The target is a bacterial bis(5'-adenosyl)-triphosphatase, an enzyme that cleaves dinucleoside polyphosphates. The site is mostly loops, with hydrophobic patches set among charged and polar side chains.

Target sequence: MRCPFCSPALDQAQVILENVHCLFLQQPEPVLIGSGLIIPRQHRETLFDLTGEEWEATFSLLTQAKALLDQRYAPAGYNIGWNCGQVGGQEVFHAHLHVIPRYQDEPLAGKGIRYWLKQDSNKRSR

Starting binder, a nanobody: EVQLVESGGGLVQPGGSLRLSCAASGFTIKHYIMSWVRQAPGKGLEWIGRIGFRDITAYNPSLQSLVTISRDNSKNTLYLQMNSLRAEDTATYYCARVNVITLLFQYWGQGTTVTVSS

The two are predicted to dock like this:
Amino acid sequence: MRCPFCSPALDQAQVILENVHCLFLQQPEPVLIGSGLIIPRQHRETLFDLTGEEWEATFSLLTQAKALLDQRYAPAGYNIGWNCGQVGGQEVFHAHLHVIPRYQDEPLAGKGIRYWLKQDSNKRSR
Amino acid sequence: EVQLVESGGGLVQPGGSLRLSCAASGFTIKHYIMSWVRQAPGKGLEWIGRIGFRDITAYNPSLQSLVTISRDNSKNTLYLQMNSLRAEDTATYYCARVNVITLLFQYWGQGTTVTVSS
Repeated sequence: MRCPFCSPALDQAQVILENVHCLFLQQPEPVLIGSGLIIPRQHRETLFDLTGEEWEATFSLLTQAKALLDQRYAPAGYNIGWNCGQVGGQEVFHAHLHVIPRYQDEPLAGKGIRYWLKQDSNKRSR
Repeated sequence: EVQLVESGGGLVQPGGSLRLSCAASGFTIKHYIMSWVRQAPGKGLEWIGRIGFRDITAYNPSLQSLVTISRDNSKNTLYLQMNSLRAEDTATYYCARVNVITLLFQYWGQGTTVTVSS
């Protein structure tokens, strides 16, 4: 299966930052301005498959990405998270850490990653 | 160059079924996440669902029992099967290729119109 985050499928123009084990990918979008993904260079399906070195490299690159995003966009906060497995909303099966700058003028400012998941309509039926 | 062409629309009686096609060129459909959306006259866009890697599908919960998305990689074609059609399903139906970083739509077809009327 061809993975869009692996070579040669990965579009190198989307790589904004990198270190020895990881890449920070970004594509402009109109709503979540400045958001991007941190991925391991090696194909790992979820964060639970990362090696210790890949985990450390992920955090190191996240620190660099935050500094870049702070400087460029001056966001008021962040949502940082993983979707693991289909039920968790994962759609590309190469581990990717979402880095999502947040802004005070958003209609949803103050709503975190659990906001929609906590709706009564999401109660399990047994 | 990337191109998406929807077809299979037309007039259908309430309770009927219809299968829409989306022929893709300029890329291999198997390697992308693909989506169907629709727009009823005078309304905004409504997401129908998507088919992604490993042929895993996700659907708008309000439409889930009425629609099925599939693709035929040998024909480079995406399909939308619709059943138990109602007047409110009257719309222009579009297929779209999804950006794997943002999950937003990169490319759209021109659409195919479905009219459900007695």

Numbering is sequential along each chain, with no antibody scheme. The binder's CDR1 meets target Arg2, while CDR2 covers Glu45, Gln86 and the stretch from Glu91 to Phe93. CDR3 reaches from Pro4 and Phe5 to Gln14, Leu37 and the stretch from Leu25 to Pro30.

Every structure and binding effect described here is a computational prediction, not a measurement. Each trial makes substitutions in the incumbent, the best design so far, and is compared with it.

## Trial 1: position 102

Binder Thr102 rests against target Gln27 and Glu29. If the binder is edited by Thr102 to Asp, it is predicted to bind less strongly. The variant has no reliable pose, so repulsion between the new carboxylate and Glu29 is only a plausible explanation. The starting design remains the incumbent.

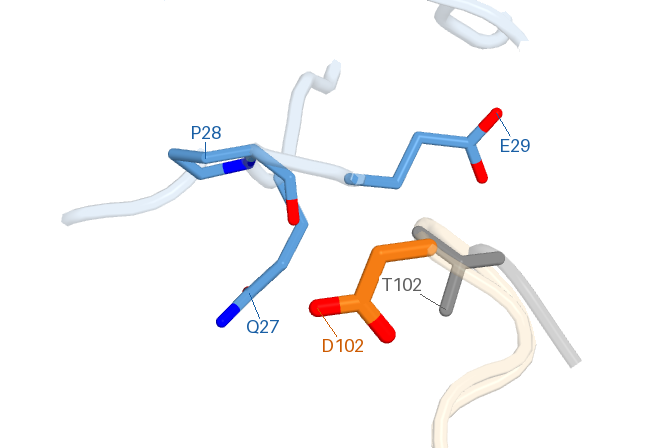
Thr102 to Asp laid onto the earlier pose, with the old side chain gray, the new one orange, and target Gln27, Pro28 and Glu29 blue. Dashes in these pictures mark polar contacts in a single prediction; the text goes by what most predictions agree on, which may be fewer bonds.

## Trial 2: positions 56, 101 and 102

The substitutions are Ile56 to Gly, Ile101 to Arg and Thr102 to Ile. Ile56 touches target Gln86 and Phe93; Ile101 touches Gln14, Leu25, Gln27 and Leu37; and Thr102 touches Gln27 and Glu29. Against the incumbent, the variant is predicted to bind more weakly and is dropped. Its placement is uncertain, but removing one hydrophobic side chain and putting a charge beside the target's leucines could both be costly.

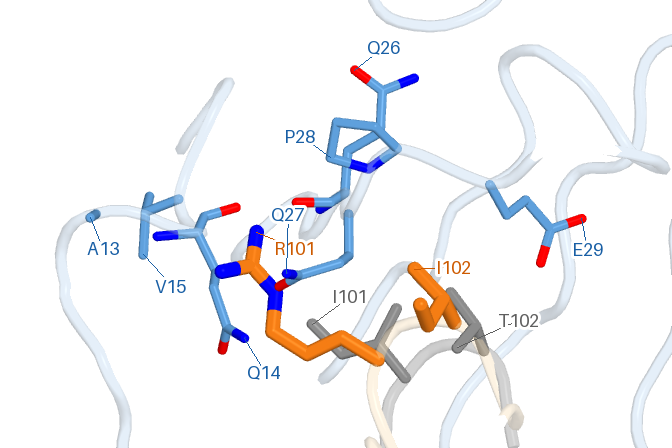
Ile101 to Arg and Thr102 to Ile laid onto the earlier pose, near target Gln14, Gln27 and Glu29.

## Trial 3: position 103

Binder Leu103 only grazes target Glu91. The model suggests that Leu103 to Met leaves affinity higher than before, and Met103 is carried forward. Methionine also just brushes Glu91, so the contacts do not explain the gain.

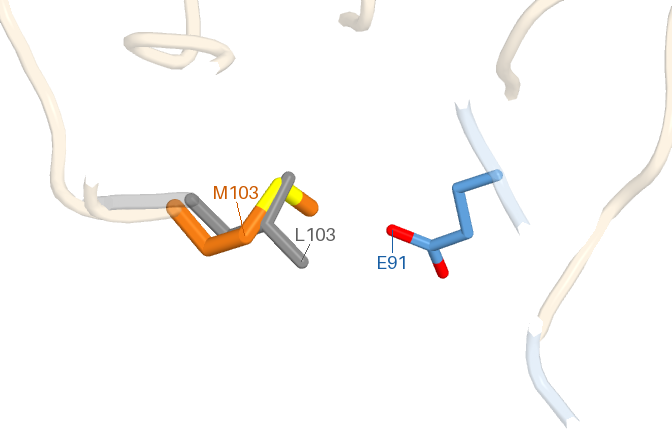
Leu103 to Met beside target Glu91.

## Trial 4: positions 30, 31 and 102

This trial combines Lys30 to Glu, His31 to Asp and Thr102 to Asn. Lys30 has no lasting contact, His31 lies against target Arg2, and Thr102 against Gln27 and Glu29. With these substitutions, the binder is expected to bind more strongly, and all three are kept.

Glu30 now touches target Met1. Asp31 and Asn102 preserve the earlier packing and add hydrogen bonds to the backbones of Arg2 and Pro28, respectively. Those bonds may help, as may acidic groups near the target's positively charged amino-terminal end, but the contributions cannot be separated.

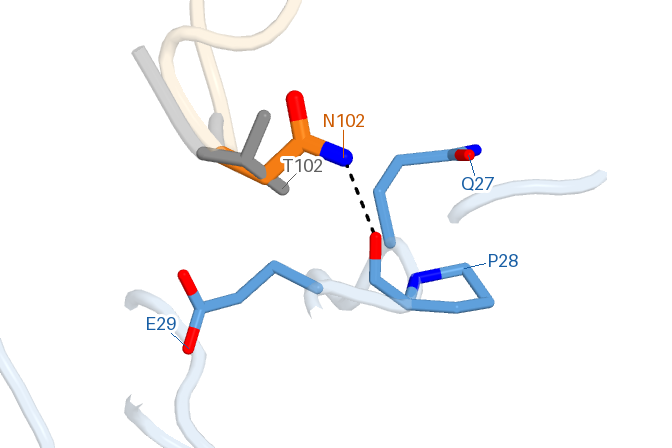
Thr102 to Asn with target Gln27, Pro28 and Glu29.

## Trial 5: positions 58 and 101

Ala58 to Lys comes with Ile101 to Val. Ala58 makes no regular contact, while Ile101 sits among target Gln14, Leu25, Gln26, Gln27 and Leu37. Compared with the incumbent, the variant is computed to bind more tightly, and takes its place.

Lys58 lies against target Glu91 and forms a salt bridge with it. Val101 keeps its neighbours except Leu37, and binder Asn99 gains a hydrogen bond to Gln14. The added charge pair is an attractive explanation, though neither substitution is tested alone.

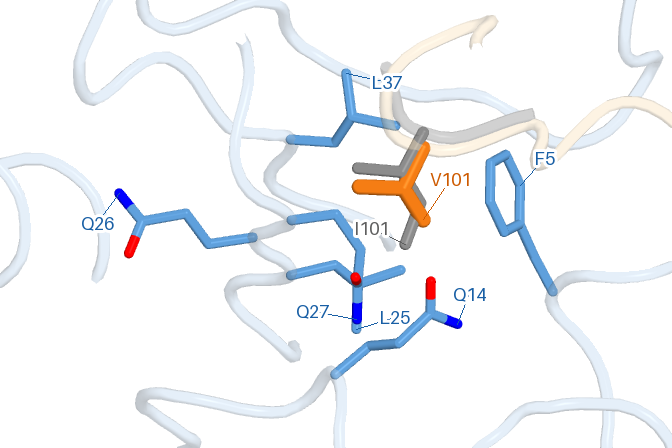
Ile101 to Val among target Gln14, Leu25, Gln26, Gln27 and Leu37.

## Trial 6: position 54

Binder Arg54 forms a salt bridge with target Glu45 and leans on Phe93. The model suggests that Arg54 to Gln leaves affinity far lower, so arginine stays. Gln54 only skims Met1 and Phe93. Losing both the charge pair and the long side chain's packing probably outweighs the contacts that binder Val101 and Leu104 gain with target Leu37 and Pro30.

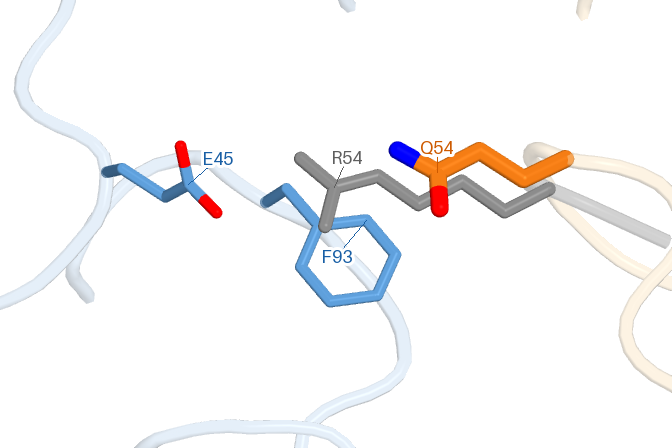
Arg54 to Gln beside target Glu45 and Phe93.

## Trial 7: positions 58, 99 and 101

The substitutions are Lys58 to Tyr, Asn99 to His and Val101 to Trp. Lys58 pairs with target Glu91, Asn99 hydrogen-bonds to Gln14, and Val101 touches Gln14 and Leu25 through Gln27. Edited this way, the binder is predicted to bind much less strongly, and the incumbent stands.

Tyr58 touches Glu91 without a salt bridge, and His99 loses the hydrogen bond, merely brushing Gln27. Trp101 adds target Phe5 and Leu37, but binder Val100 loses Phe5 and Val92, and Asn102 loses Gln27. The bulky indole may displace its neighbours, compounding the polar losses.

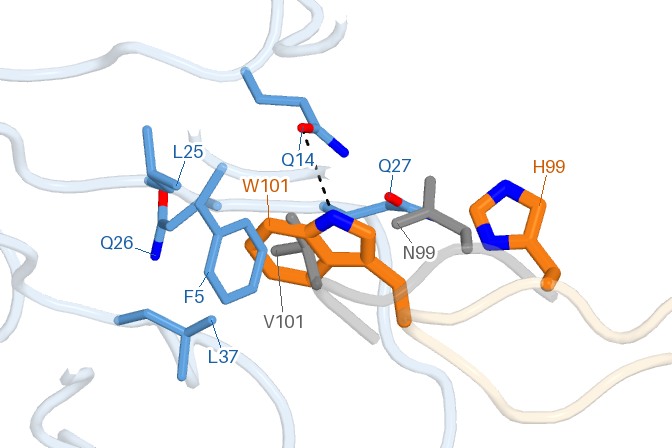
Val101 to Trp and Asn99 to His near target Phe5, Gln14, Gln27 and Leu37.

## Trial 8: positions 31, 54 and 101

Asp31 to Thr, Arg54 to Ser and Val101 to Ala alter all three CDRs. Asp31 engages target Arg2, Arg54 engages Glu45 and Phe93, and Val101 covers the patch around Leu25. Relative to the incumbent, the variant's predicted binding is far weaker, and it is discarded. No dependable pose emerges. Serine cannot replace the salt bridge to Glu45, which fits trial 6, but the other substitutions may also contribute.

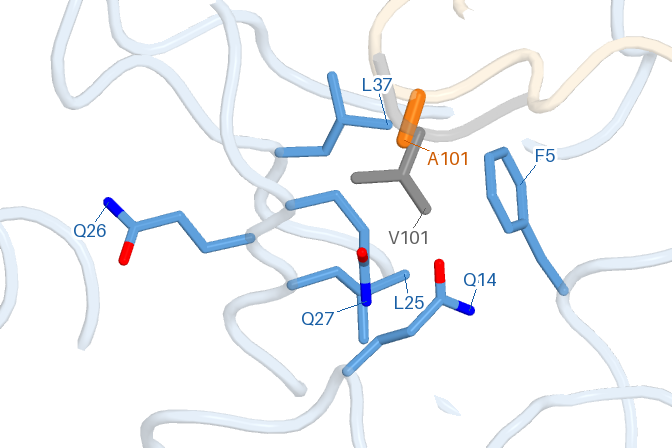
Val101 to Ala laid onto the earlier pose, near target Gln14, Leu25, Gln26 and Gln27.

## Trial 9: position 53

Binder Phe53 nestles against target Met1, Pro4, Val92 and Phe93. The model suggests that Phe53 to Trp leaves affinity much lower, so phenylalanine is retained.

Trp53 keeps Met1 and Phe93, reaches Arg2 and His43, and hydrogen-bonds to the Arg2 backbone, but it leaves Pro4 and Val92. Binder Arg54 also loses Phe93, and Lys58 loses its packing and salt bridge with Glu91. The larger ring appears to unsettle CDR2 at a cost its new contacts cannot repay.

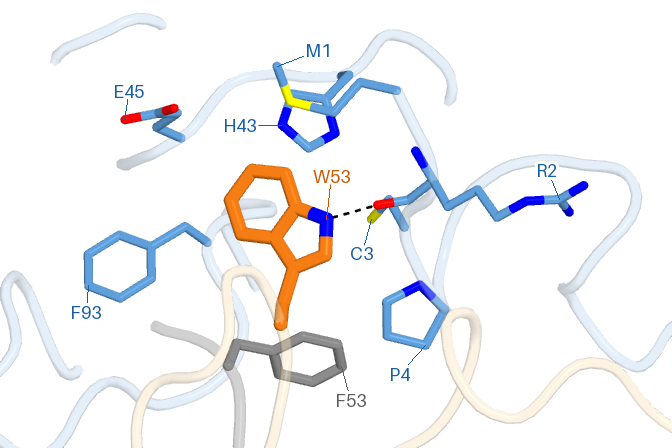
Phe53 to Trp among target Met1, Arg2, Pro4, His43 and Phe93.

## Trial 10: position 105

Binder Phe105 has no persistent contact with the target. If the binder is edited by Phe105 to Pro, it is expected to bind more strongly, and this variant becomes the incumbent. Proline makes no persistent contact either, but binder Met103 now settles against target Glu91. Proline restricts the backbone and may favor a useful CDR3 shape.

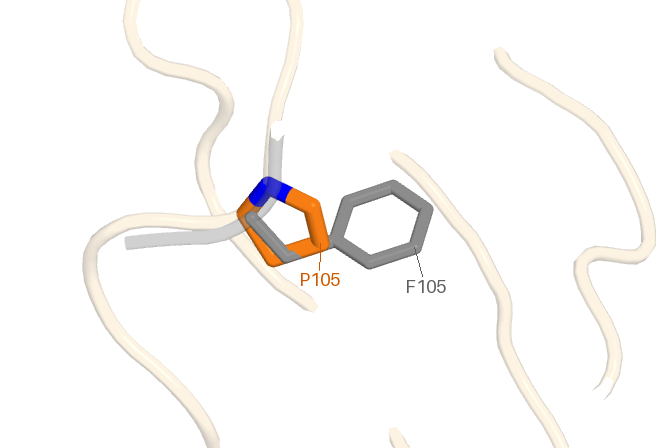
Phe105 to Pro, with no target residue near enough to be drawn.

## Trial 11: positions 56, 101 and 104

This trial combines Ile56 to Arg, Val101 to Ile and Leu104 to Gly. Ile56 touches target Gln86 and Phe93, Val101 covers the Leu25 patch, now including Leu37, and Leu104 grazes Pro28 and Pro30. Against the incumbent, the variant is modelled as binding far more weakly and is set aside.

Arg56 hydrogen-bonds to Gln86 but gives up Phe93. Ile101 keeps valine's contacts, Gly104 has no regular partner, and binder Asn99 switches its hydrogen bond from Gln14 to Gln27. Lost cover on Phe93 and a more flexible CDR3 are both possible causes.

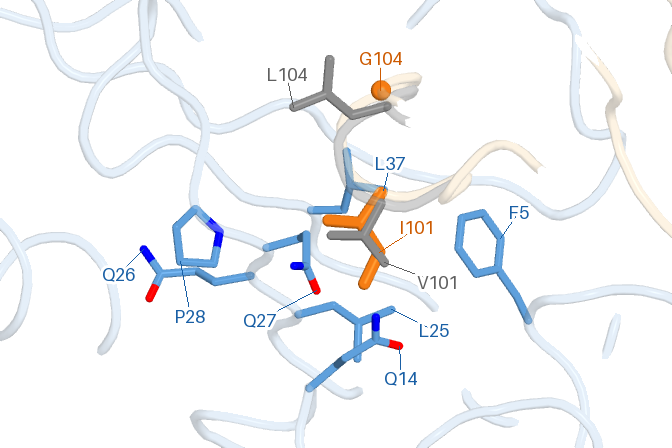
Val101 to Ile and Leu104 to Gly near target Gln14, Leu25, Gln27 and Pro28.

## Trial 12: positions 53, 56 and 102

The substitutions are Phe53 to Ile, Ile56 to Leu and Asn102 to Asp. Phe53 touches target Pro4, Val92 and Phe93, Ile56 touches Gln86 and Phe93, and Asn102 lies against Gln27 and Glu29 while bonding to the Pro28 backbone. The model puts affinity far lower than before, and none is kept.

Leu56 retains its partners, but Ile53 loses Val92. Asp102 loses the Pro28 bond, probably because its carboxylate cannot donate a hydrogen. Binder Asn99 gains a bond to Gln27, yet Glu30 loses Met1 and Asp31 its bond to Arg2, so the cost may be spread across the interface.

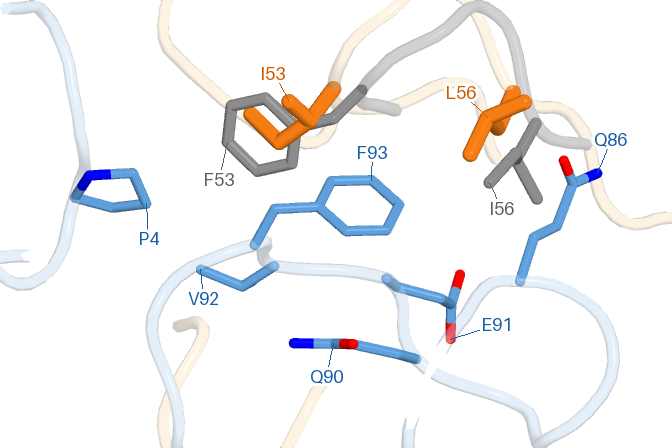
Phe53 to Ile and Ile56 to Leu with target Pro4, Gln86, Val92 and Phe93.

## Trial 13: position 30

Binder Glu30 rests on target Met1. With Glu30 to Asp, the binder is predicted to bind about as strongly, and the incumbent stays. The shorter side chain no longer holds Met1, which suggests that this contact matters little.

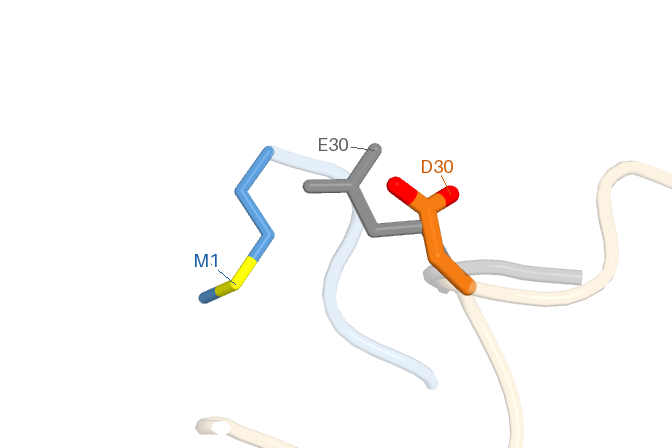
Glu30 to Asp beside target Met1.

## Trial 14: positions 31 and 54

Asp31 to Leu accompanies Arg54 to Gln. Asp31 touches target Met1 and Arg2 and bonds to the Arg2 backbone, while Arg54 holds Glu45 and Phe93. Compared with the incumbent, the variant is computed to bind far more weakly and is dropped.

Leu31 keeps only its packing against Arg2, and Gln54 scarcely reaches Phe93. Binder Glu30 and Met103 also lose Met1 and Glu91. Trial 6 suggests that removing Arg54 could suffice, leaving leucine's share unknown.

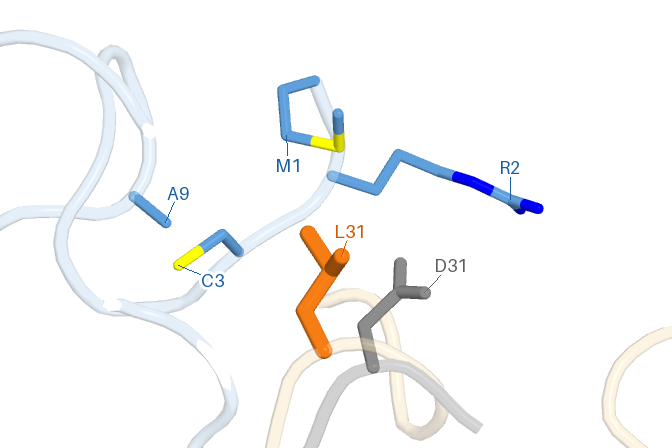
Asp31 to Leu near target Met1, Arg2, Cys3 and Ala9.

## Trial 15: positions 50, 58 and 100

The substitutions are Arg50 to Lys, Lys58 to Gly and Val100 to Pro. Arg50 and Lys58 both form salt bridges with target Glu91, and Val100 touches Pro4, Phe5 and Val92. The model suggests that affinity falls, so the incumbent is unchanged. Lys50 preserves its salt bridge, but Gly58 loses Glu91 and Pro100 loses Val92. Either loss could contribute.

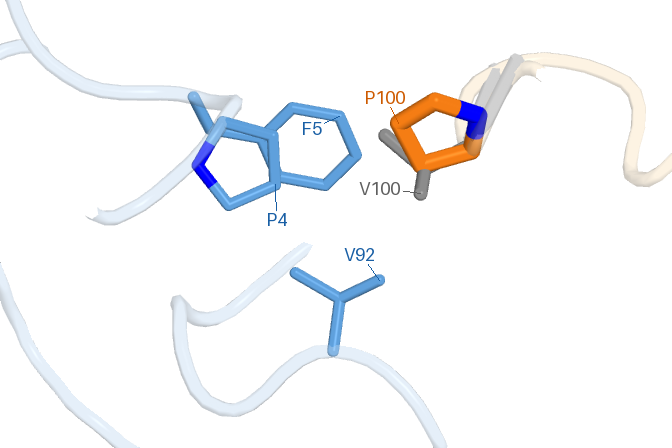
Val100 to Pro with target Pro4, Phe5 and Val92.

## The resulting design

The best design of the series is the trial 10 variant, predicted to bind far more strongly than the start. It carries Lys30 to Glu, His31 to Asp, Ala58 to Lys, Ile101 to Val, Thr102 to Asn, Leu103 to Met and Phe105 to Pro.

Its sequence: EVQLVESGGGLVQPGGSLRLSCAASGFTIEDYIMSWVRQAPGKGLEWIGRIGFRDITKYNPSLQSLVTISRDNSKNTLYLQMNSLRAEDTATYYCARVNVVNMLPQYWGQGTTVTVSS

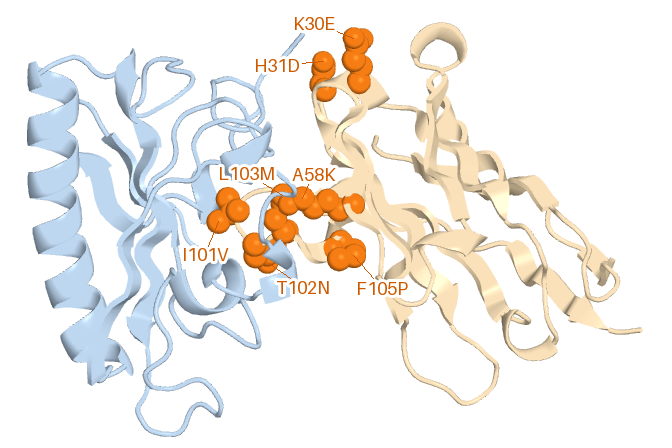
The whole final complex, with the target pale blue, the binder pale orange and side chains that differ from the start as orange spheres.

## What the target wants

The predictions favor hydrophobic side chains of fitting size, flanked by complementary charges. The clearest evidence is in the binder's CDR2: Phe53 against target Pro4, Val92 and Phe93, and Arg54 paired with Glu45. Combined substitutions give less direct support for Ile56 on Phe93, positive residues at 50 and 58 facing Glu91, and compact aliphatic residues at 100 and 101, by Phe5 and Leu25 respectively.

The favored design also hydrogen-bonds through binder Asp31, Asn99 and Asn102 to the target's Arg2 backbone, Gln14 and Pro28 backbone. Binder position 30 accepts either acidic residue. Met103 and Pro105 each improve predicted binding, perhaps indirectly.

The predictions disfavor tryptophan at binder position 53, loss of the arginine at 54, and aspartate at 102 beside target Glu29. More tentatively, they argue against bulk or charge at 101 and against giving up the hydrophobic side chain at 56.